Engineer: The target is a putative quinol monooxygenase from Phenylobacterium sp., with this sequence: MAVIGLAVLLPSAEGRDAVMKALRDAVPKFHAEAGCELYALHESGDEIVIIEKFTDTASLDLHASGEALKAMRRAMKGLVEVKRSEVLNPLPIGGDAGVL

The starting nanobody, numbered sequentially like the target, is: EVQLVESGGGLVQAGGSLGLSCSASGLPFRYSIMGWYRQAPGKQREFVARITSSGTTTYADTVKGRFTISRDNAKNTVYLQMNSLKPEDTAVYYCSSDFTFILEYWGQGTLVTVSS

The two are predicted to dock like this:
Amino acid sequence: MAVIGLAVLLPSAEGRDAVMKALRDAVPKFHAEAGCELYALHESGDEIVIIEKFTDTASLDLHASGEALKAMRRAMKGLVEVKRSEVLNPLPIGGDAGVL
Amino acid sequence: EVQLVESGGGLVQAGGSLGLSCSASGLPFRYSIMGWYRQAPGKQREFVARITSSGTTTYADTVKGRFTISRDNAKNTVYLQMNSLKPEDTAVYYCSSDFTFILEYWGQGTLVTVSS
């Protein structure tokens, strides 16, 4: 069963450029990981909102233990606050337009 | 508010066994990688064991064959069964939780003392 994740990040004012660079470097690597179906960045005010989809729990584990994520965490250390971190339960309504 | 609360620490003789547990709240436990680390006096915190959300386990070489990590997703609890304990296993043991984002969460630790 697919795993849908939501993260809301708030970079510090002085850390914002470094956080954005870390994301730009890491996200294409996440896209190349087996089972990463979506990893999409958004802005909302000062916050960065990430919506992600993985094929299954094994694919999520691969991502969570991967070197790309570890490198990103090192680059962001001390520069960002995580405002929300959730796994979403899909409620598919309609056809293709109702699913991620 | 994520909380990780370790329990089960204490004094045990060399060759003995001890079971640790860690209760988690405020996080998506079923999807988290759970782990145990330890820190002996004057040393850096070191990896002990990890269990992924899919149940794959990894152990530090120094504890392989003696320690077993397991999880109960219904109880939001991760366990560390420690057998054939040695004085070198004396440390504060920390529960950790790692999800896909930047967050690493840590418990307060539980002391394990192995006497010779």
């Amino acid at each position: 069963m697919a795993v849908i994740g939501l993260a809301v990040l708030l970079p510090s004012a002085e850390g914002r450029d470094a956080v954005m660079k870390a994301l730009r470097d890491a996200v294409p690597k996440f896209h190349a990981e087996a089972g990463c179906e979506l990893y999409a960045l958004h802005e909302s005010g000062d916050e960065i909102v990430i919506i992600e989809k993985f094929t299954d729990t094994a694919s999520l584990d691969l991502h969570a233990s991967g070197e790309a994520l570890k490198a990103m965490r090192r680059a962001m250390k001390g520069l960002v606050e995580v405002k929300r971190s959730e796994v979403l339960n899909p409620l598919p309504i309609g056809g293709d337009a109702g699913v991620l | 508010e994520v909380q990780l609360v370790e329990s089960g620490g204490g004094l045990v003789q060399a060759g003995g066994s001890l079971g640790l547990s860690c209760s988690a709240s405020g996080l998506p436990f079923r999807y988290s990688i759970m782990g145990w680390y330890r820190q002996a006096p004057g040393k850096q915190r070191e990896f002990v064991a990890r269990i992924t959300s899919s149940g794959t386990t990894t152990y530090a070489d120094t504890v392989k064959g003696r320690f077993t990590i397991s999880r109960d997703n219904a109880k939001n609890t991760v366990y560390l069964q420690m057998n054939s304990l040695k004085p070198e296993d004396t440390a504060v043991y920390y529960c950790s939780s790692d999800f896909t984002f930047i967050l690493e969460y840590w418990g307060q630790g539980t002391l394990v003392t192995v006497s010779s």

Analyst: Every structure and binding effect here is computed, and none is measured.

Engineer: What does S53D do in the binder's CDR2?

Analyst: It is predicted to diminish binding, so the parent sequence stays. S53 hydrogen-bonds to the target's D61 through both backbone and side chain, while the variant has no reliable placement. Aspartate would put one negative charge beside another, which probably explains the loss.

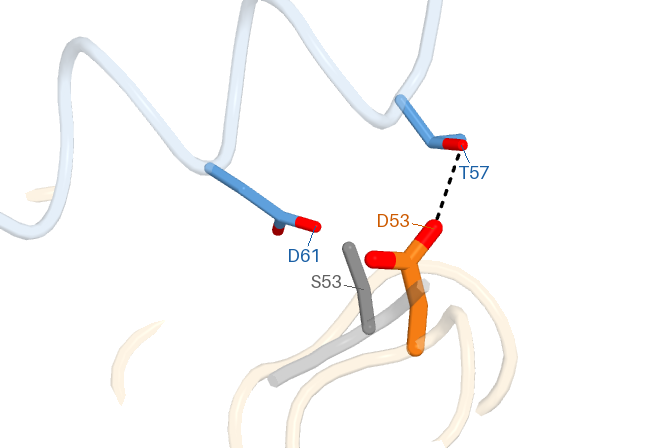
S53D near the target's T57 and D61, with the old side chain gray, the new one orange and target residues blue. These views use one predicted model apiece and draw its polar contacts as dashes; the discussion ignores those that don't recur across predictions.

Engineer: How about S53T+D98L?

Analyst: The pair ranks about level and is not kept. Threonine preserves both bonds to the target's D61, rests against it and adds a hydrogen bond to T57's backbone. In CDR3, leucine gives up D98's salt bridge with the target's R73 and only grazes A64 and R73. The effects may cancel, or both may be small.

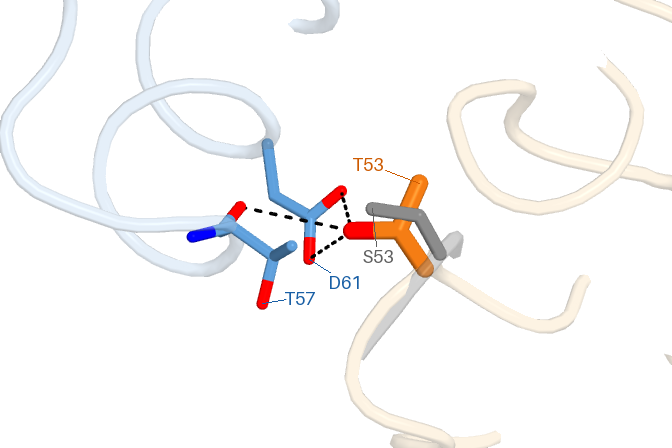
S53T beside the target's T57 and D61.

Engineer: What happens with S54R+I102P?

Analyst: It ranks lower and is dropped. In the parent sequence, S54 hydrogen-bonds to the target's D61, and I102 in CDR3 lies against the target's L9 and M76. The variant cannot be placed with confidence. Arginine may be too bulky, and proline restricts the backbone, but their effects can't be separated here.

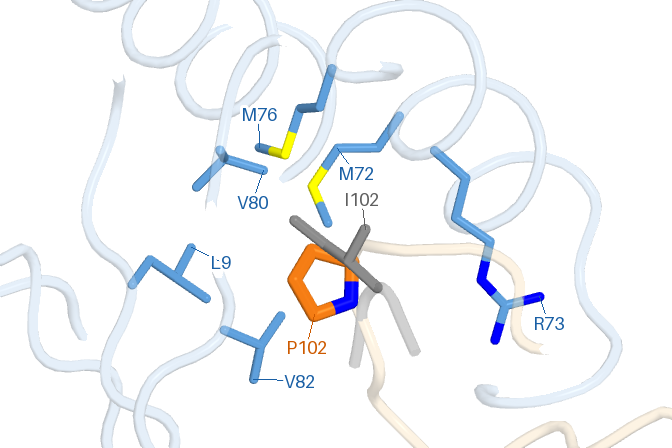
I102P near the target's L9, M76 and V82.

Engineer: And F101T, in CDR3?

Analyst: Predicted binding is essentially unchanged, so F101 stays. Its ring contacts the target's G5, A7, E52 and S85. The smaller threonine still touches S85 and makes a backbone hydrogen bond to R73, suggesting that the ring is dispensable in this setting.

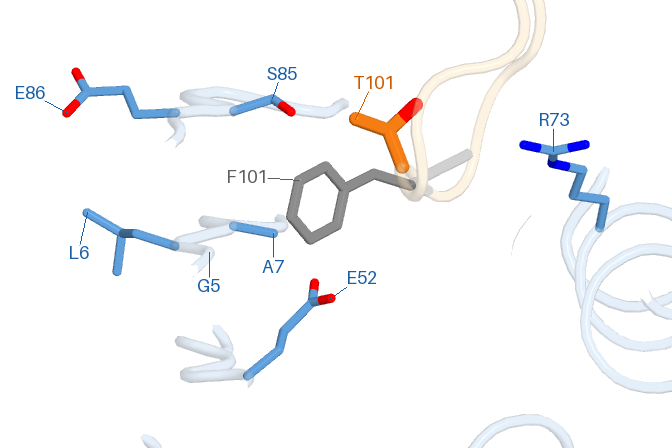
F101T among the target's G5, A7, E52, R73 and S85.

Engineer: What does S53A give?

Analyst: It is predicted to boost binding and becomes the parent sequence. Alanine keeps the backbone hydrogen bond to the target's D61 and loses the side-chain one, so the hydroxyl appears unnecessary. A small, uncharged residue seems to suit this spot, though the contacts don't explain the gain itself.

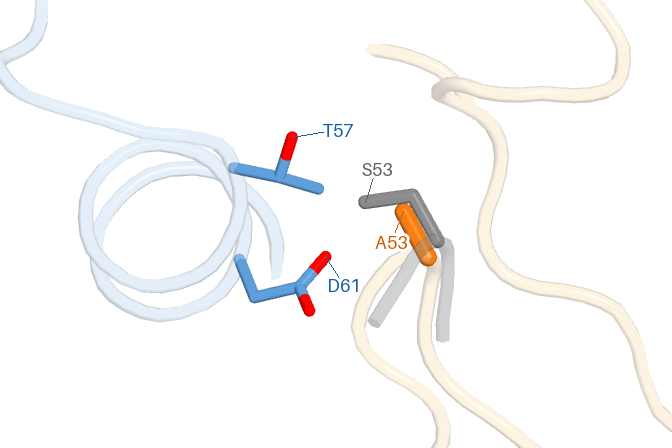
S53A next to the target's T57 and D61.

Engineer: Where does Y31M+F99M land?

Analyst: Far lower in the ranking, and it is discarded. Y31 in CDR1 covers the target's V3, L60 and V87, and F99 in CDR3 also leans on V87. With two methionines, no dependable complex emerges. Flexible chains may cover this hydrophobic patch less well than flat rings, although either change could be responsible.

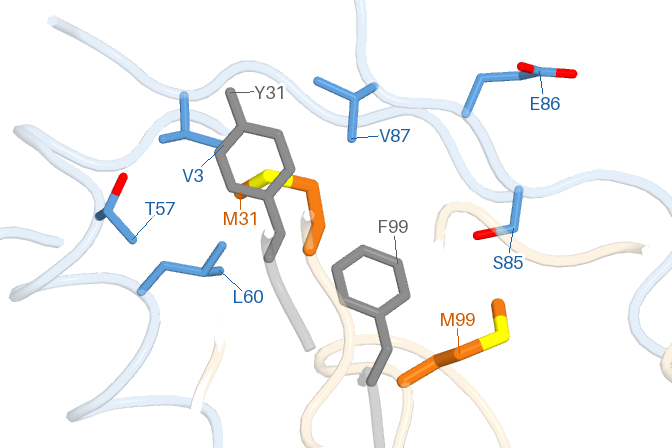
Y31M+F99M near the target's V3, L60 and V87.

Engineer: What about T52F+I102P?

Analyst: This ranks higher, and both changes carry forward. F52 in CDR2 rests on the target's D61 without threonine's hydrogen bond. Position 102, which in this parent sequence touches the target's S85, now meets L9, M76 and V82, a nonpolar surface that suits proline's ring.

The rest of CDR3 adjusts too. F99 gains the target's L60 and a backbone bond to R73, T100 trades its backbone bond to R73 for a hydrogen bond to E52, and F101 leaves L9 and M72. Neither change earns sole credit, but proline can evidently be accommodated.

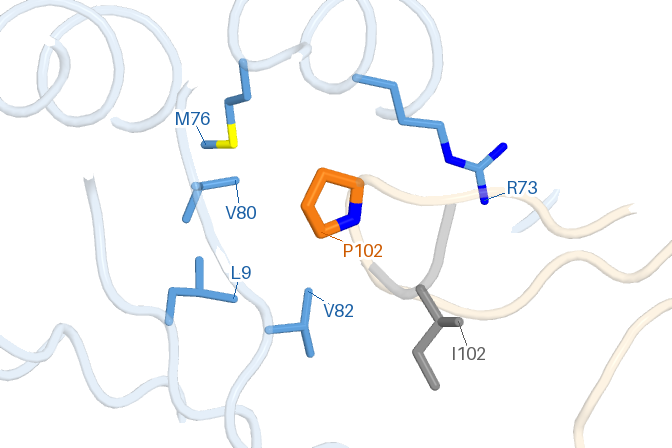
I102P near the target's L9, M76 and V82, with the old binder overlaid on the new pose.

Engineer: How does I33N+T100K fare?

Analyst: It is predicted to diminish binding sharply and is set aside. I33 in CDR1 sits against the target's A64 and S65, while T100 bonds to E52 and touches H63. The variant's position is uncertain. Asparagine may forfeit nonpolar contact, or lysine may be too long to fit despite the acidic E52 nearby.

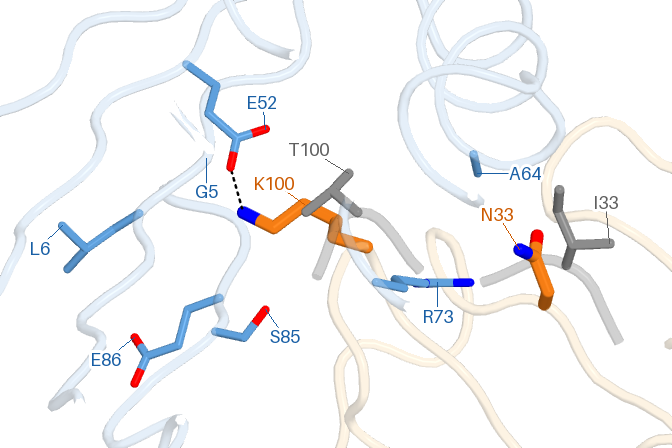
I33N+T100K near the target's E52, A64 and R73.

Engineer: What comes of P28N+S54A+D98I+T100S?

Analyst: Together they are predicted to boost binding, giving a new parent sequence. In CDR1, P28 only brushes the target's S85 and V87, whereas N28's amide hydrogen-bonds to S85's backbone. A54 loses serine's side-chain bond to the target's D61, keeps the backbone bond and settles against T57 and A58. I98 gives up the salt bridge with R73, only skimming it and A64. S100 keeps the bond to the target's E52 with less packing.

Elsewhere, F101 gains the target's I50 but loses S85 and its backbone bond to R73, and F99 leaves L60. The gain belongs to the four changes as a group.

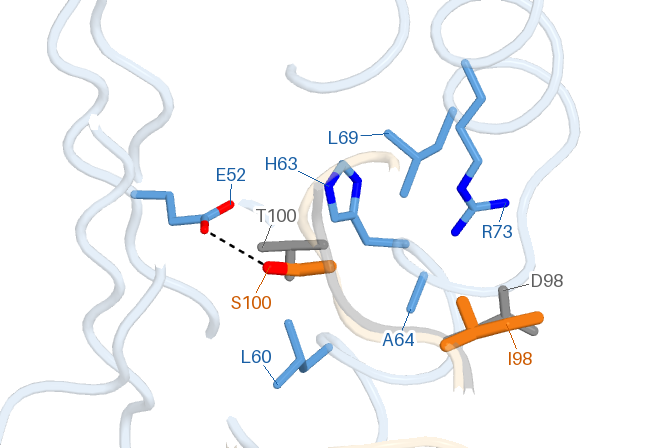
The T100S and D98I changes near the target's E52, H63, A64 and R73.

Engineer: And P102Q+E104Q, both in CDR3?

Analyst: The pair ranks much lower, so the parent sequence stands. P102 now rests on the target's R73, which E104 touches lightly, and the variant finds no convincing arrangement. Losing proline's rigidity could matter, as could losing a negative charge near that arginine.

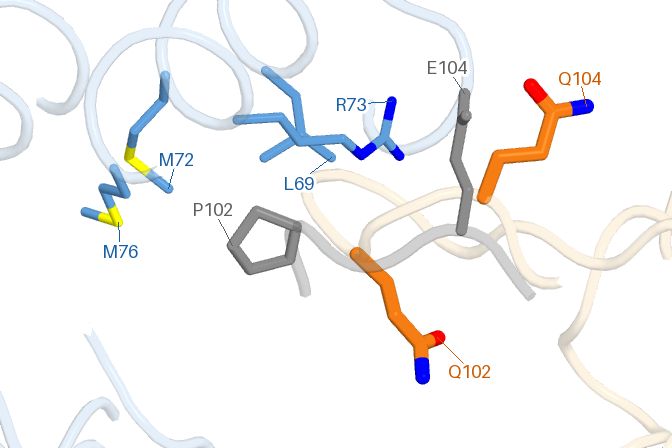
P102Q+E104Q near the target's M72, R73 and M76, overlaid on the parent sequence's pose.

Engineer: What is the result of I33F+A54F+S100D+F101Y?

Analyst: Predicted binding is greatly diminished, and none of these is kept. In the parent sequence, I33 meets the target's A64 and S65, A54 meets T57, A58 and D61, S100 bonds to E52, and F101 contacts A7, L9 and I50. The variant has no trustworthy pose. The larger side chains may crowd the interface, and aspartate may repel E52, but no single cause is isolated.

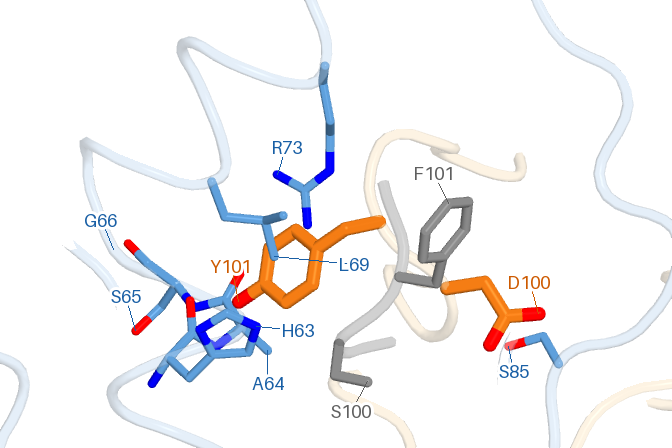
The F101Y and S100D changes near the target's H63, A64 and R73, overlaid on the parent sequence's pose.

Engineer: What about F52L alone?

Analyst: It ranks lower, so phenylalanine remains. Both side chains lie against the target's D61, so the contacts don't explain the difference. A broad, flat ring may cover that helix surface better than a branched chain.

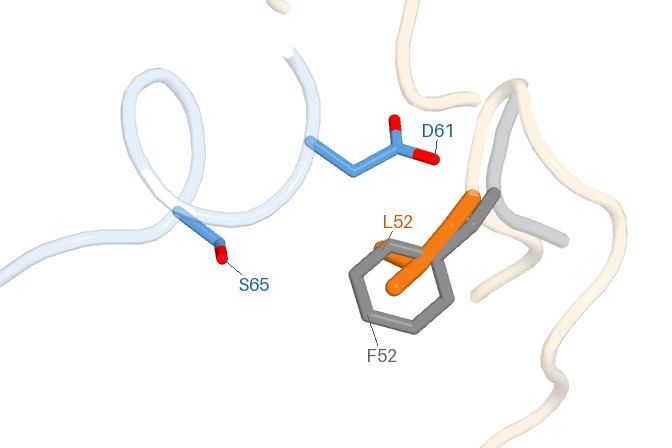
F52L beside the target's D61 and S65.

Engineer: How does Y31R+F99V do?

Analyst: It is predicted to diminish binding severely and is not adopted. Y31 normally covers the target's V3, L60 and V87, with F99 also on V87, and the variant cannot be reliably positioned. Arginine brings charge to a greasy patch, and valine has less reach. As with the methionines, this suggests that at least one ring matters.

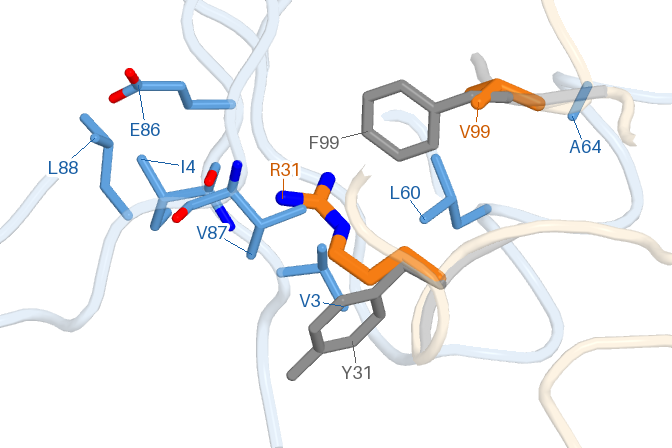
Y31R+F99V near the target's V3, L60 and V87, overlaid on the parent sequence's pose.

Engineer: And S100M?

Analyst: The ranking hardly moves, and serine stays. Methionine replaces the hydrogen bond to the target's E52 with packing against the target's G5, E52, F54 and L60. The binder's F101 gains M76, while N28 loses its bond to S85's backbone. There seems to be room for a longer neutral chain, with the new packing perhaps offsetting the lost bonds.

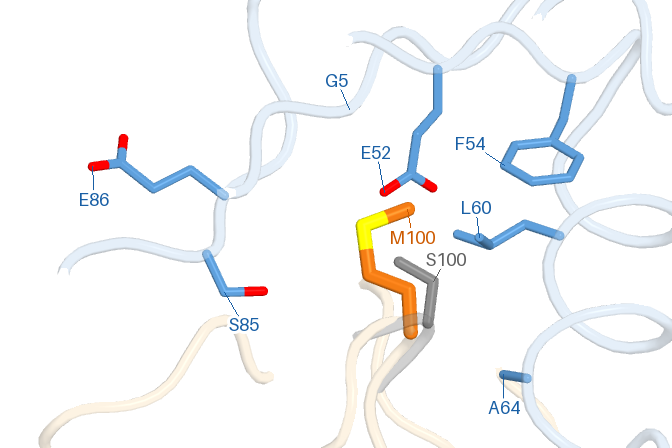
S100M among the target's G5, E52, F54 and L60.

Engineer: What does F52N+I98D do?

Analyst: It ranks far lower and is dropped. F52 lies on the target's D61 and I98 grazes A64 and R73, but the variant yields no confident placement, so there is no evidence that the old salt bridge returns. Losing the ring is a plausible cause, given F52L, though aspartate may contribute.

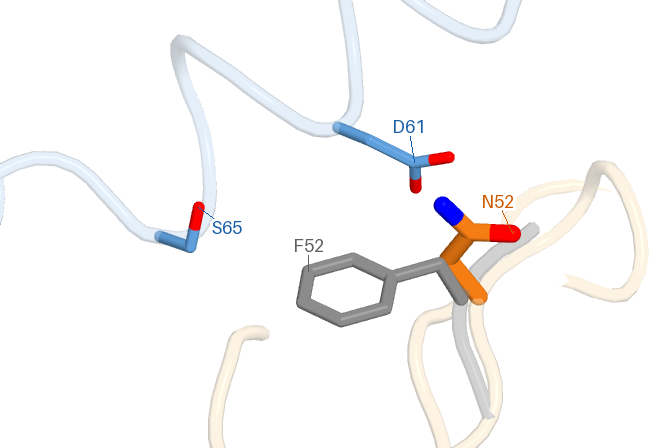
F52N near the target's D61 and S65, overlaid on the parent sequence's pose.

Engineer: What about N28I+E104R?

Analyst: Binding is predicted to diminish steeply, leaving the parent sequence in place. The variant's pose is unresolved. Isoleucine's side chain cannot make N28's hydrogen bond to the backbone of the target's S85, and arginine puts positive charge where E104 approaches the target's R73. Either could hurt.

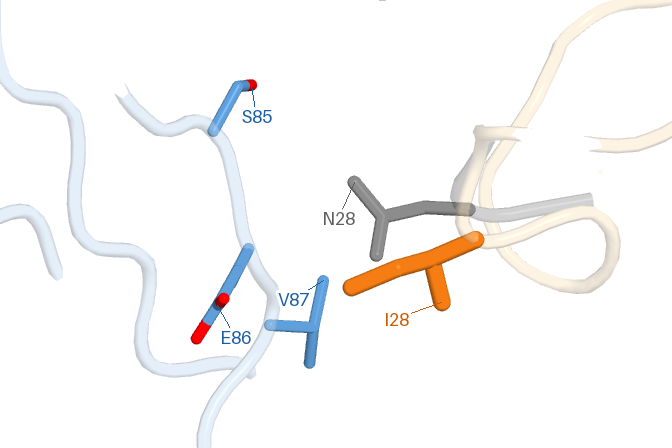
N28I near the target's S85, E86 and V87, overlaid on the parent sequence's pose.

Engineer: How does I98F compare?

Analyst: It ranks much lower, so isoleucine stays. I98 skims the target's A64 and R73, and phenylalanine only skims R73, but other contacts shift. The binder's I33 loses A64 and S65, N28 switches its bond from S85's backbone to N89, Y31 gains T57, and F52 gains A64. The ring may nudge the whole binder into a less favorable position.

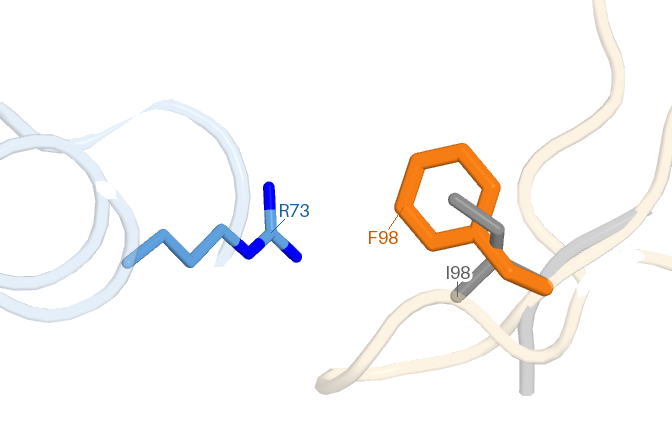
I98F beside the target's R73, with the old binder overlaid on the new pose.

Engineer: What does F101T do in this parent sequence?

Analyst: It is predicted to boost binding greatly and is kept. F101 contacts the target's A7, L9 and I50, whereas threonine rests on V82. The binder's N28 adds a second hydrogen bond to S85 and packs against V87, and I98 closes in on R73. The smaller residue may let the remodelled loops seat better. The same change made little difference earlier, so its value appears to depend on the surrounding sequence.

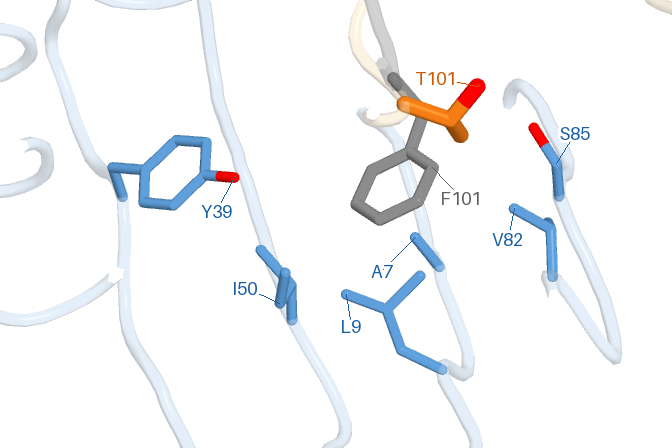
F101T among the target's A7, L9, I50 and V82.

Engineer: Which design comes out best overall?

Analyst: The one carrying P28N+T52F+S53A+S54A+D98I+T100S+F101T+I102P. It ranks far higher than the start, with a confidently predicted interface. Its sequence is: EVQLVESGGGLVQAGGSLGLSCSASGLNFRYSIMGWYRQAPGKQREFVARIFAAGTTTYADTVKGRFTISRDNAKNTVYLQMNSLKPEDTAVYYCSSIFSTPLEYWGQGTLVTVSS

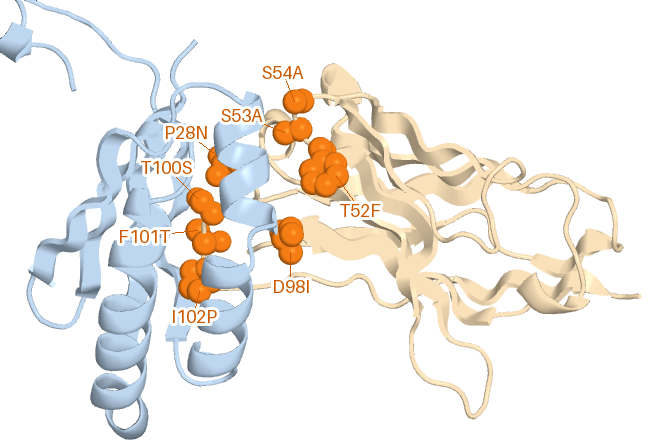
The final complex, with the target pale blue, the binder pale orange and side chains that differ from the start as orange spheres.

Engineer: So what does this target want from a binder?

Analyst: The predictions favor aromatic cover for the target's V3, L60 and V87, supplied by Y31 and F99, although those two were only changed together. Along the target's helix around D61, they favor a ring at binder position 52, alanines at 53 and 54 that bond through their backbones, and the nonpolar I33 against A64 and S65.

In CDR3, the favored design has a mid-sized aliphatic residue at 98 and glutamate at 104 flanking the target's R73. Position 100 takes a neutral residue, either serine bonding to the target's E52 or methionine packing there. Compact T101 and P102 join L103 on the target's L9, M76 and V82. In CDR1, N28 supplies hydrogen bonds to the target's S85.

The clearest things to avoid are aspartate at 53, phenylalanine at 98 and trading F52 for leucine. Removing both rings at 31 and 99, charging 100, enlarging 54 or replacing E104 also looks unfavorable in the predictions, though only in combined changes.